User: The target is a ParD family antitoxin from a type II toxin-antitoxin system of Nostocaceae, and the binder is an antibody Fv. Where do they meet?

Target: MPLTPELEQLIYDKVNSGRYPTASEVIREGLRLLDERDRLAEARLKELKQKIQIGIEELDRGAGFS

Starting design: VH: QVQLQESGPGLVKPSETLSLTCTVSGGSVSNKVYYWGWIRQPPGKGLEWIGSIRFGVGTYYNPSLKSRVTISVDTSKNQFSLKMNSMTAADTAVYYCARLRPVVPLDLDGPFSMVFEYWGQGTLVTVSS VL: QSALTQPPSVSGAPGQRVAISCTGSSANIGGGYDVHWYQQLPRTAPKLLIYGNTIRASGVPDRFSGSQSGTSASLVITGLQPEDEADYFCQSSDGTPENPVFGTGTKVTVL

In silico complex, binder last:
Amino acid sequence: MPLTPELEQLIYDKVNSGRYPTASEVIREGLRLLDERDRLAEARLKELKQKIQIGIEELDRGAGFS
Amino acid sequence: QVQLQESGPGLVKPSETLSLTCTVSGGSVSNKVYYWGWIRQPPGKGLEWIGSIRFGVGTYYNPSLKSRVTISVDTSKNQFSLKMNSMTAADTAVYYCARLRPVVPLDLDGPFSMVFEYWGQGTLVTVSS
Amino acid sequence: QSALTQPPSVSGAPGQRVAISCTGSSANIGGGYDVHWYQQLPRTAPKLLIYGNTIRASGVPDRFSGSQSGTSASLVITGLQPEDEADYFCQSSDGTPENPVFGTGTKVTVL
């Protein structure tokens, strides 16, 4: 499956820089970093939902005069 | 949709310098995604890569021609050019300009290659005494 | 500067299958550099036909197909049409990606 010219040049530049030996290594590391970023985003969303739920429960307790 | 057009003299005397220009439309010669190249084809014969330029990155020449070839870019005119010194009758050919780009190898552990995506129409250059 | 070797000509009748070989060395095709193919109709510039060994360029009919094995590549035209009469060139890279090398060219004649 063909990639866009922009992506193919980007991968080539990373290999040609000497940091990565092959296109395979560029793609592998890119996917690893993407997965790590997604995991961190999920953890932050979960933490935010917990903080919002605590705030909602405090408002309900205040609005209910309990 | 990118279009390339060669221009320059059709006749050059032996020992003189050939100067050709390729005008690019529908794209920019300063776009570092691409390489801009020159290829020639003697009448009734095959294709020979002369050299390529990637703006702001580097120039690459066929080793057999390197000593007498210069490729340059004029961003203000959106053009790239070929100069070839010391022309002889053996240099009579149709000269093409082209846009090139790297291709990710089918074997991802293998090396990249270059493909010639779009070609100009070609201009015949005759070297005659 | 090293050319890839192609047969000078092949021919076939309309509807037939023709194959064009492209033979290189360990410095180019055998070193893993992919093969691209160009069609040059009479008195015109070459046009990209297949790249990356097997990928058809936009607008290229599926009767054109490419393959690569070892130090060689092949272009196959099935259902040969009169408009396929042209010169065909293979192209790879030799030693480095920025050093393209063309094949010697093959004239396809439709009988």

Model: The site is mostly helical, covering target Pro5 to Val15 and Ala23 to Ile27. All structures and binding effects here are predictions, with no antibody made or assayed. Binder residues carry HC or LC for heavy or light chain, unprefixed residues are the target's, and numbering is sequential along each chain.

HC CDR3 covers nonpolar side chains such as Ile11, Val15 and Ile27, HC arginines pair with Glu8 and Asp13, and both chains meet at Tyr12.

User: What does HC V33T/R54Y/P102N do in the first round?

Model: It is predicted to be tolerated, ranking about level with the start, which remains the best design so far. HC Thr33 keeps valine's contacts with Pro5 and Glu6. HC Tyr54 gives up the Asp13 salt bridge, while it and HC Asn102 replace packing on Gln9 with hydrogen bonds. HC Val104 gains Ile11 and LC Glu98 stops packing against Tyr12, so gains may offset losses.

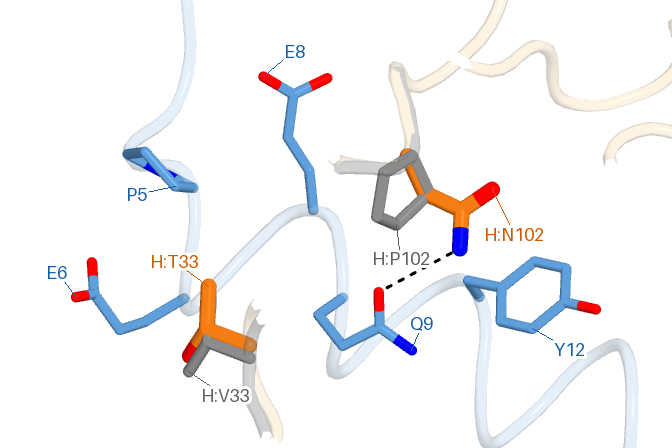
HC V33T/P102N near target Pro5, Glu6, Gln9 and Tyr12, with old side chains gray, new ones orange and target residues blue. Each close-up shows one of several predicted models, with close polar atoms joined by dashes; a bond that most other predictions lack is treated as absent in the text.

User: And HC R54H/L108S/M114P with LC Y51A?

Model: It underperforms the start badly in silico. The variant cannot be placed reliably, so its contacts are unknown. HC Leu108 lies against Ser24 and Ile27, which little serine would cover poorly, and histidine probably forfeits the Asp13 salt bridge. HC Met114 and framework LC Tyr51 only graze the target.

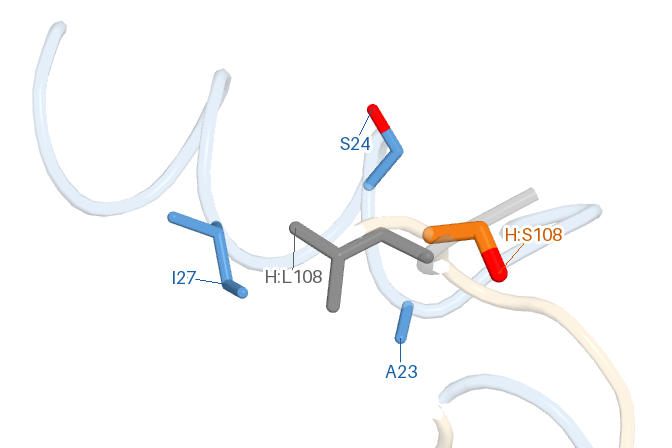
HC L108S, overlaid on the earlier pose, near target Ala23, Ser24 and Ile27.

User: How about HC Y34W/P102R/D109F/F112R?

Model: This is predicted to be severely damaging, and no dependable pose emerges. In the start, HC Phe112 nestles among Ile11, Tyr12, Val15 and Ala23, while HC Pro102 meets Gln9 and Tyr12. Burying arginines in such mostly nonpolar surroundings could be costly, although the other substitutions may contribute.

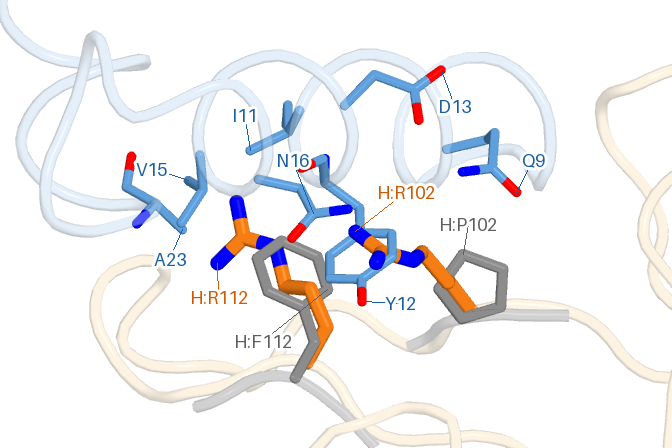
HC P102R/F112R, overlaid on the earlier pose, near target Gln9, Ile11, Tyr12 and Val15.

User: What about HC K32G/L108P with LC G31A/E98Y?

Model: It underperforms the start in silico, with its placement uncertain. The HC Leu108 backbone hydrogen-bonds to those of Ala23 and Ser24, and proline, rigid and lacking an amide hydrogen, could disrupt that pairing. The LC Glu98 hydrogen bond to Tyr12 is also at risk. The other positions have little target contact.

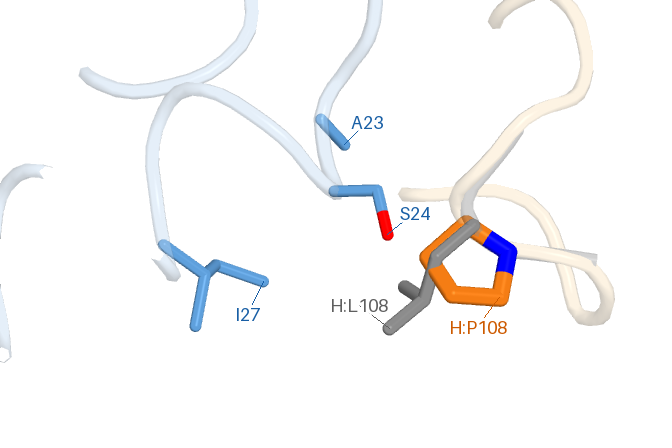
HC L108P beside target Ala23, Ser24 and Ile27.

User: How does HC Y35W/V104L/F112Y fare?

Model: It underperforms the start by a wide margin in silico. Each side chain grows: HC Tyr35 at the edge of Gln9 and Tyr12, HC Val104 against Glu8, and HC Phe112 in the nonpolar patch. Crowding or a buried hydroxyl is plausible, but there is no trustworthy pose to confirm either.

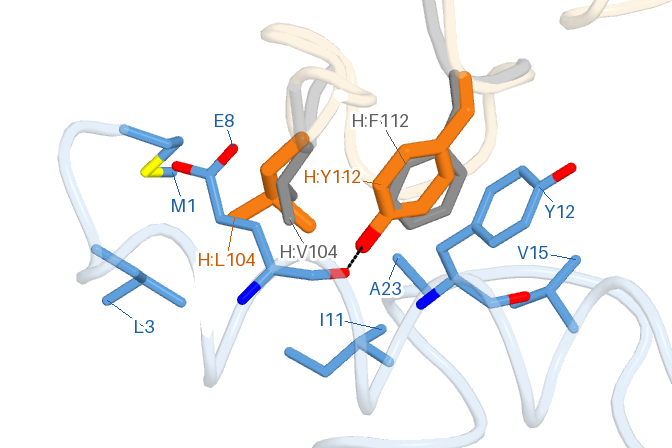
HC V104L/F112Y near target Glu8, Ile11, Tyr12 and Val15.

User: What comes of HC R101K/P102K with LC P97L?

Model: The set is predicted to be highly damaging, leaving the new contacts unresolved. HC Arg101 rests on Pro5 and forms a salt bridge with Glu8. Lysine keeps the charge but lacks arginine's flat hydrogen-bonding group. Both prolines touch Tyr12, and replacing them may loosen their loops.

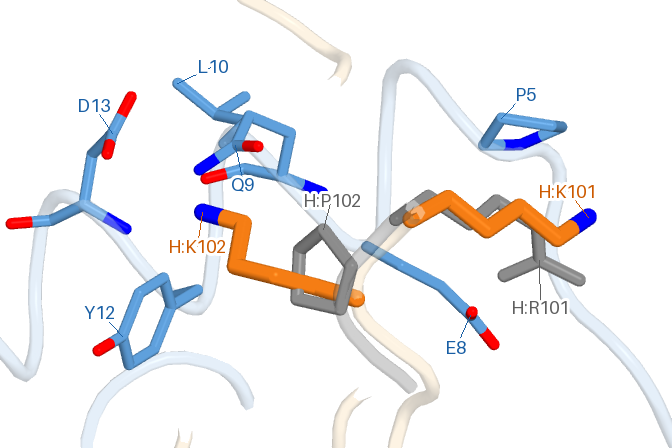
HC R101K/P102K, overlaid on the earlier pose, near target Pro5, Glu8, Gln9 and Tyr12.

User: And HC Y34L/R101K with LC E98Q?

Model: In silico it greatly underperforms the start and finds no clear pose. HC Tyr34 and HC Arg101 both meet Pro5, while LC Glu98 hydrogen-bonds to Tyr12, a bond that neutral glutamine might weaken. HC R101K recurs here, which makes it suspect, but it is not isolated.

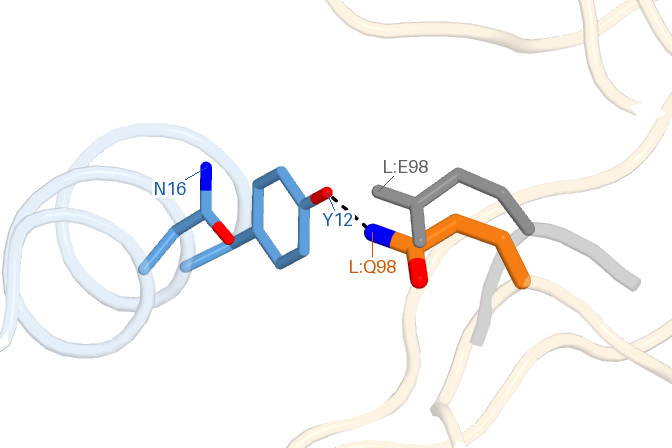
LC E98Q beside target Tyr12 and Asn16.

User: What is the effect of HC Y35N/R101Y/V104G with LC E98N?

Model: It is predicted to be very damaging. With the pose undetermined, chemistry offers only guesses: tyrosine cannot reproduce the Glu8 salt bridge, glycine removes the valine side chain lying against Glu8, and the shorter LC Asn98 may not reach Tyr12.

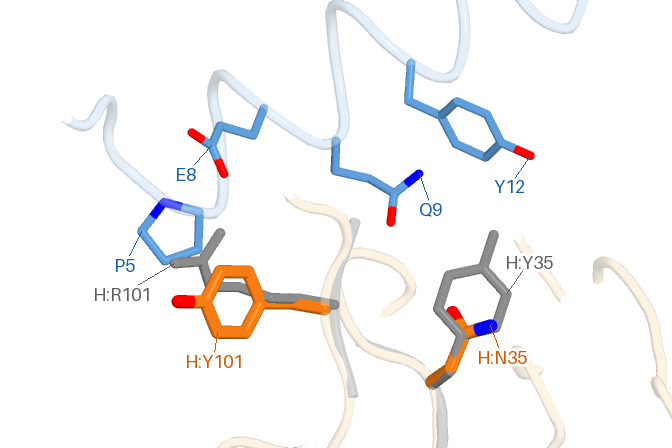
HC Y35N/R101Y, overlaid on the earlier pose, near target Pro5, Glu8, Gln9 and Tyr12.

User: How does HC Y34W/R54E/V103K compare?

Model: It heavily underperforms the start in silico, without a credible placement. HC Arg54, in CDR2, pairs with Asp13, so glutamate could turn attraction into repulsion. A larger ring beside Pro5, or lysine where HC Val103 skims Glu8, may also matter.

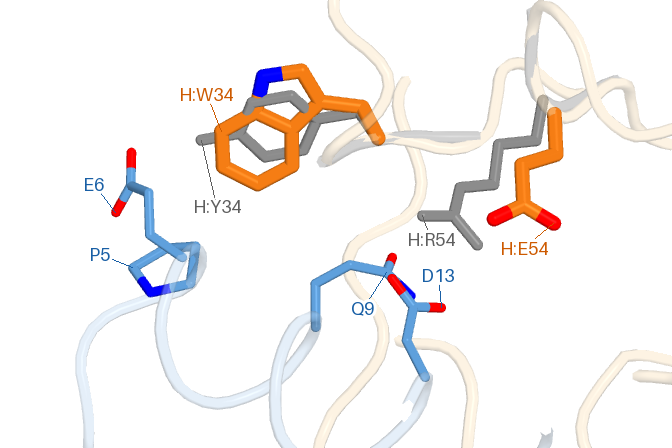
HC Y34W/R54E, overlaid on the earlier pose, near target Pro5, Gln9 and Asp13.

User: What about HC R54S/V104H/F112W/E117M?

Model: These are predicted to be strongly damaging, and the docking is uncertain. Serine removes the charge facing Asp13, while histidine and tryptophan may be too bulky beside Glu8 and the Ile11 patch. HC Glu117 originally just brushes Pro5.

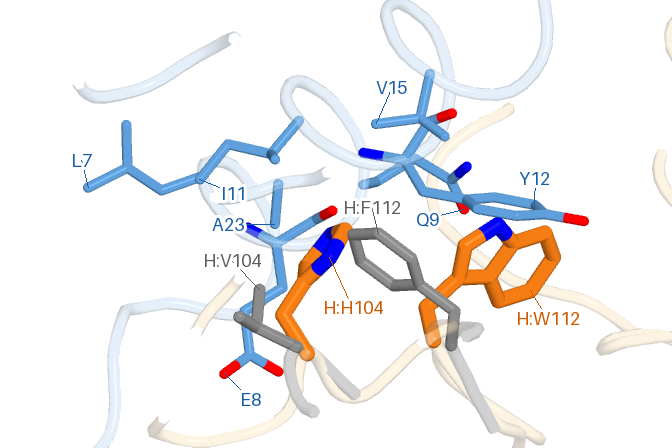
HC V104H/F112W, overlaid on the earlier pose, near target Glu8, Ile11, Tyr12 and Val15.

User: And HC Y35S/P102S/D109N with LC Y51D?

Model: This round sharply underperforms the start in silico and yields no reliable complex. Only HC Pro102, against Gln9 and Tyr12, has substantial contact to lose, so the contacts explain little. The two tyrosines might support the antibody's own loops.

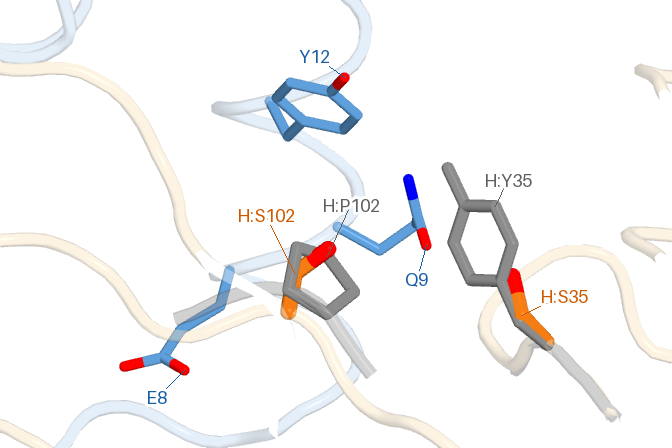
HC Y35S/P102S, overlaid on the earlier pose, near target Glu8, Gln9 and Tyr12.

User: What happens with HC R54N and LC Y51M/E98W?

Model: Together they are predicted to be severely damaging. No pose is convincing, but asparagine cannot form the Asp13 salt bridge, and tryptophan puts a bulky ring in place of the carboxylate that hydrogen-bonds to Tyr12. Either loss could contribute.

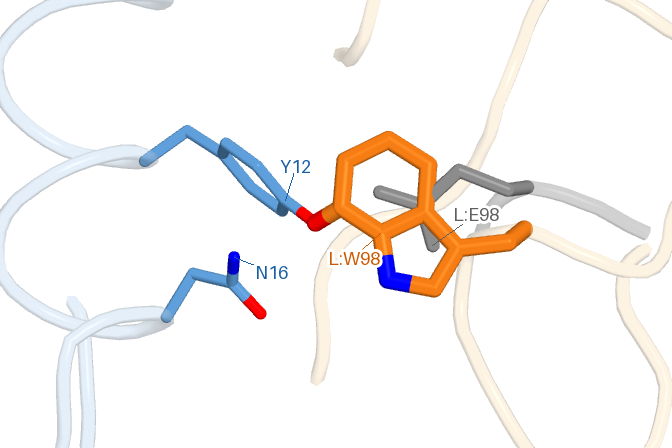
LC E98W beside target Tyr12 and Asn16.

User: How about HC P102N/V103N/D109L?

Model: It underperforms the start greatly in silico, with no settled pose. HC P102N is part of the tolerated first round, which points toward its companions or the combination. HC Val103 only skims Glu8, as HC Asp109 does Thr22 and Ser24, so they may matter more for CDR3 shape.

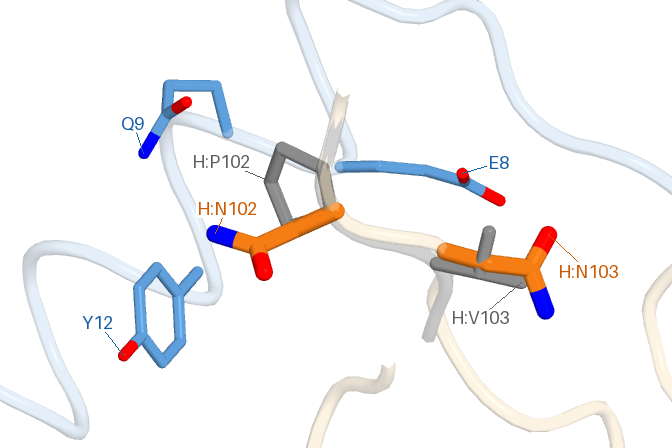
HC P102N/V103N, overlaid on the earlier pose, near target Glu8, Gln9 and Tyr12.

User: What does HC P102M/L106M/F112L do?

Model: It outperforms the start in silico and becomes the best design so far, so all three substitutions carry forward. HC Met102 keeps Tyr12 but loses Gln9. HC Leu112 also keeps Tyr12, while leaving Ile11, Val15 and Ala23. HC position 106 has no stable contact before or after.

Elsewhere, HC Tyr35 now packs against Gln9 and hydrogen-bonds to it, and HC Val104 reaches Ile11. Flexible nonpolar side chains may let CDR3 settle better, though no single substitution can take the credit.

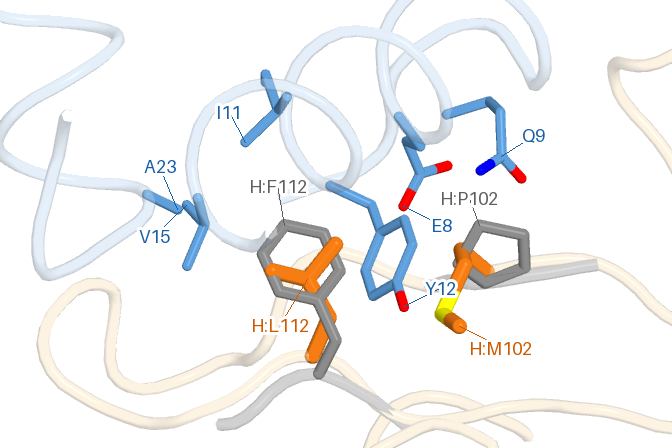
HC P102M/F112L near target Gln9, Ile11, Tyr12, Val15 and Ala23.

User: On that background, what about HC K32T/V33Q/Y34Q?

Model: This CDR1 set is predicted to be highly damaging. HC Gln33 keeps Glu6 but trades Pro5 for Gln9, and HC Gln34 loses Pro5 with nothing in return. HC Thr32 grazes Gln9 as lysine does. Uncovering the nonpolar ring of Pro5 is a likely cost.

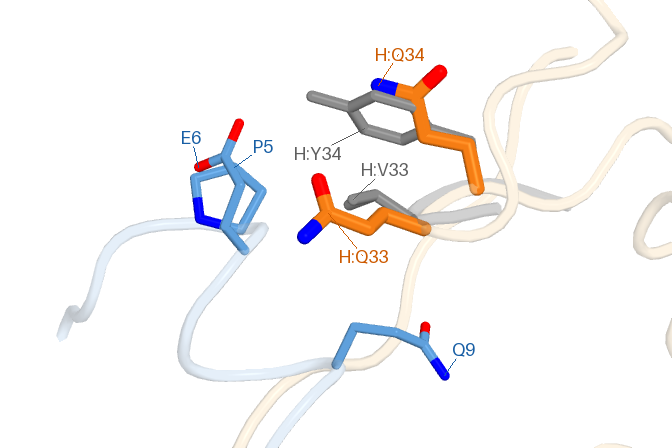
HC V33Q/Y34Q beside target Pro5, Glu6 and Gln9.

User: And HC V33Y/Y34I/V104A/L112I?

Model: It underperforms the best design so far by a large margin in silico and cannot be positioned with confidence. Exchanging small and large side chains may spoil the fit around Pro5. Alanine offers Glu8 and Ile11 less surface, and isoleucine branches differently beside Tyr12.

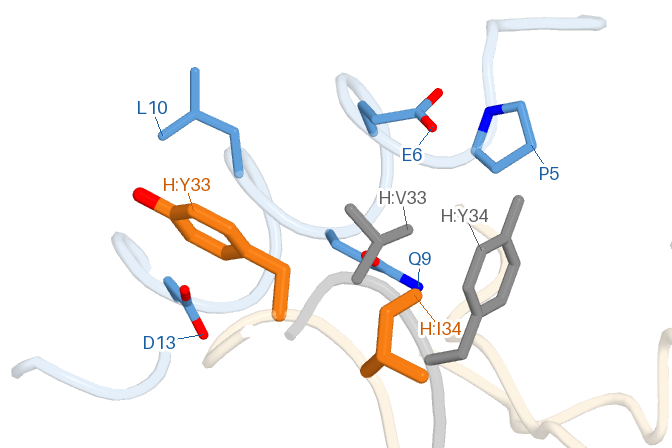
HC V33Y/Y34I near target Pro5, Glu6 and Gln9.

User: How does HC V33T/M102G/L112I/F116L fare?

Model: It is predicted to be very damaging, and the pose is unclear. Glycine removes the methionine side chain that meets Tyr12, and HC L112I again accompanies a drop. HC V33T appears in the tolerated first round, making it less suspect. HC Phe116 has no lasting target contact, so any effect there is probably indirect.

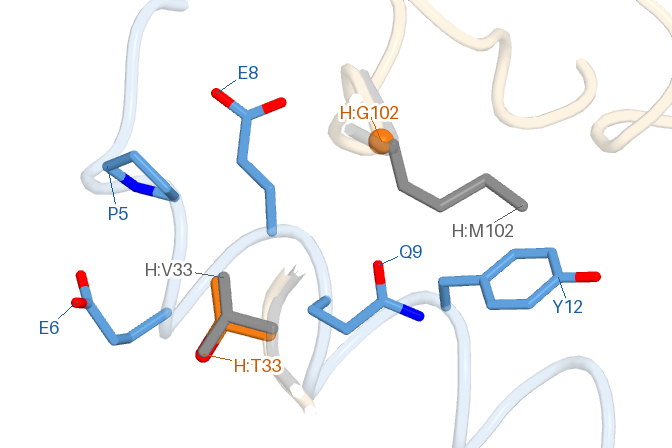
HC V33T/M102G near target Pro5, Glu6, Gln9 and Tyr12.

User: What about HC G110L with LC T54S/S93N/D94E?

Model: The combination is predicted to be advantageous and becomes the best design so far. These positions, in HC CDR3 and LC CDR2 and CDR3, make no steady contact with the target before or after. Yet HC Met102 now packs against Gln9, HC Met106 against Met1 and HC Leu108 against Ala23, while HC Tyr35 keeps only its hydrogen bond to Gln9. The loops may be subtly reshaped, though which substitution matters is unknown.

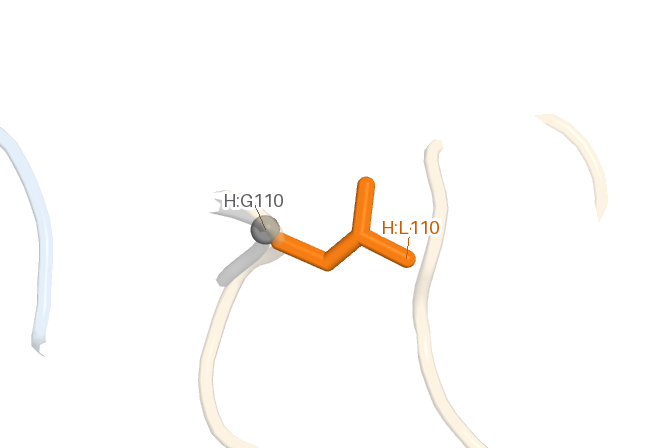
HC G110L, with no target residue close enough to be drawn.

User: Which design is best overall?

Model: The one combining HC P102M/L106M/G110L/F112L with LC T54S/S93N/D94E. It far outperforms the start in silico, and its interface is predicted with moderate confidence.

Its sequence is: VH: QVQLQESGPGLVKPSETLSLTCTVSGGSVSNKVYYWGWIRQPPGKGLEWIGSIRFGVGTYYNPSLKSRVTISVDTSKNQFSLKMNSMTAADTAVYYCARLRMVVPMDLDLPLSMVFEYWGQGTLVTVSS VL: QSALTQPPSVSGAPGQRVAISCTGSSANIGGGYDVHWYQQLPRTAPKLLIYGNSIRASGVPDRFSGSQSGTSASLVITGLQPEDEADYFCQSNEGTPENPVFGTGTKVTVL

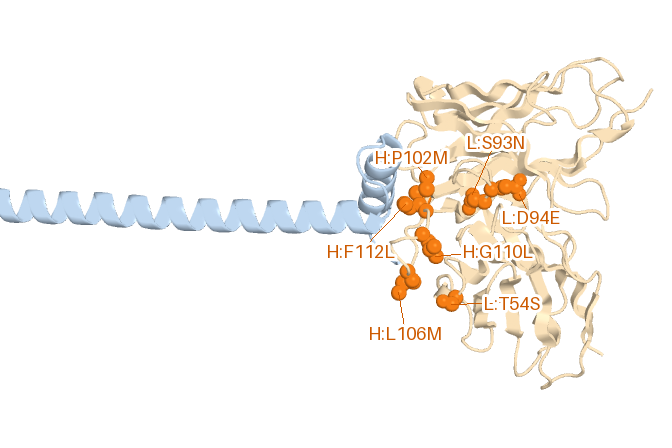
The whole final complex, with the target pale blue, the binder pale orange and side chains that differ from the start as orange spheres.

User: What does this target want from a binder?

Model: The predictions favor a largely nonpolar HC CDR3 flanked by polar anchors, although grouped substitutions make each preference an inference. Target Tyr12 is surrounded by HC Met102, HC Leu112 and LC Pro97, with a hydrogen bond to LC Glu98. Compact HC Val104 covers Met1, Glu8 and Ile11, and HC Met106 adds to the cover on Met1. HC Leu108 reaches Ile27 while its backbone pairs with Ala23 and Ser24.

Target Pro5 suits a small side chain and an aromatic one, HC Val33 and HC Tyr34. The acidic Glu8 and Asp13 suit HC Arg101 and HC Arg54, though tyrosine at HC 54 is tolerated in one combination. HC Tyr35 supplies a hydrogen bond to Gln9.

The predictions disfavor sets that uncover Pro5, replace HC Arg101, HC Val104 or LC Glu98, put serine or proline at HC 108, or bring positive charge to HC 102 or HC 112. Larger rings at HC 112 also accompany losses. Loop positions away from the target deserve attention, since changing them can improve the modelled fit of the residues that do touch it.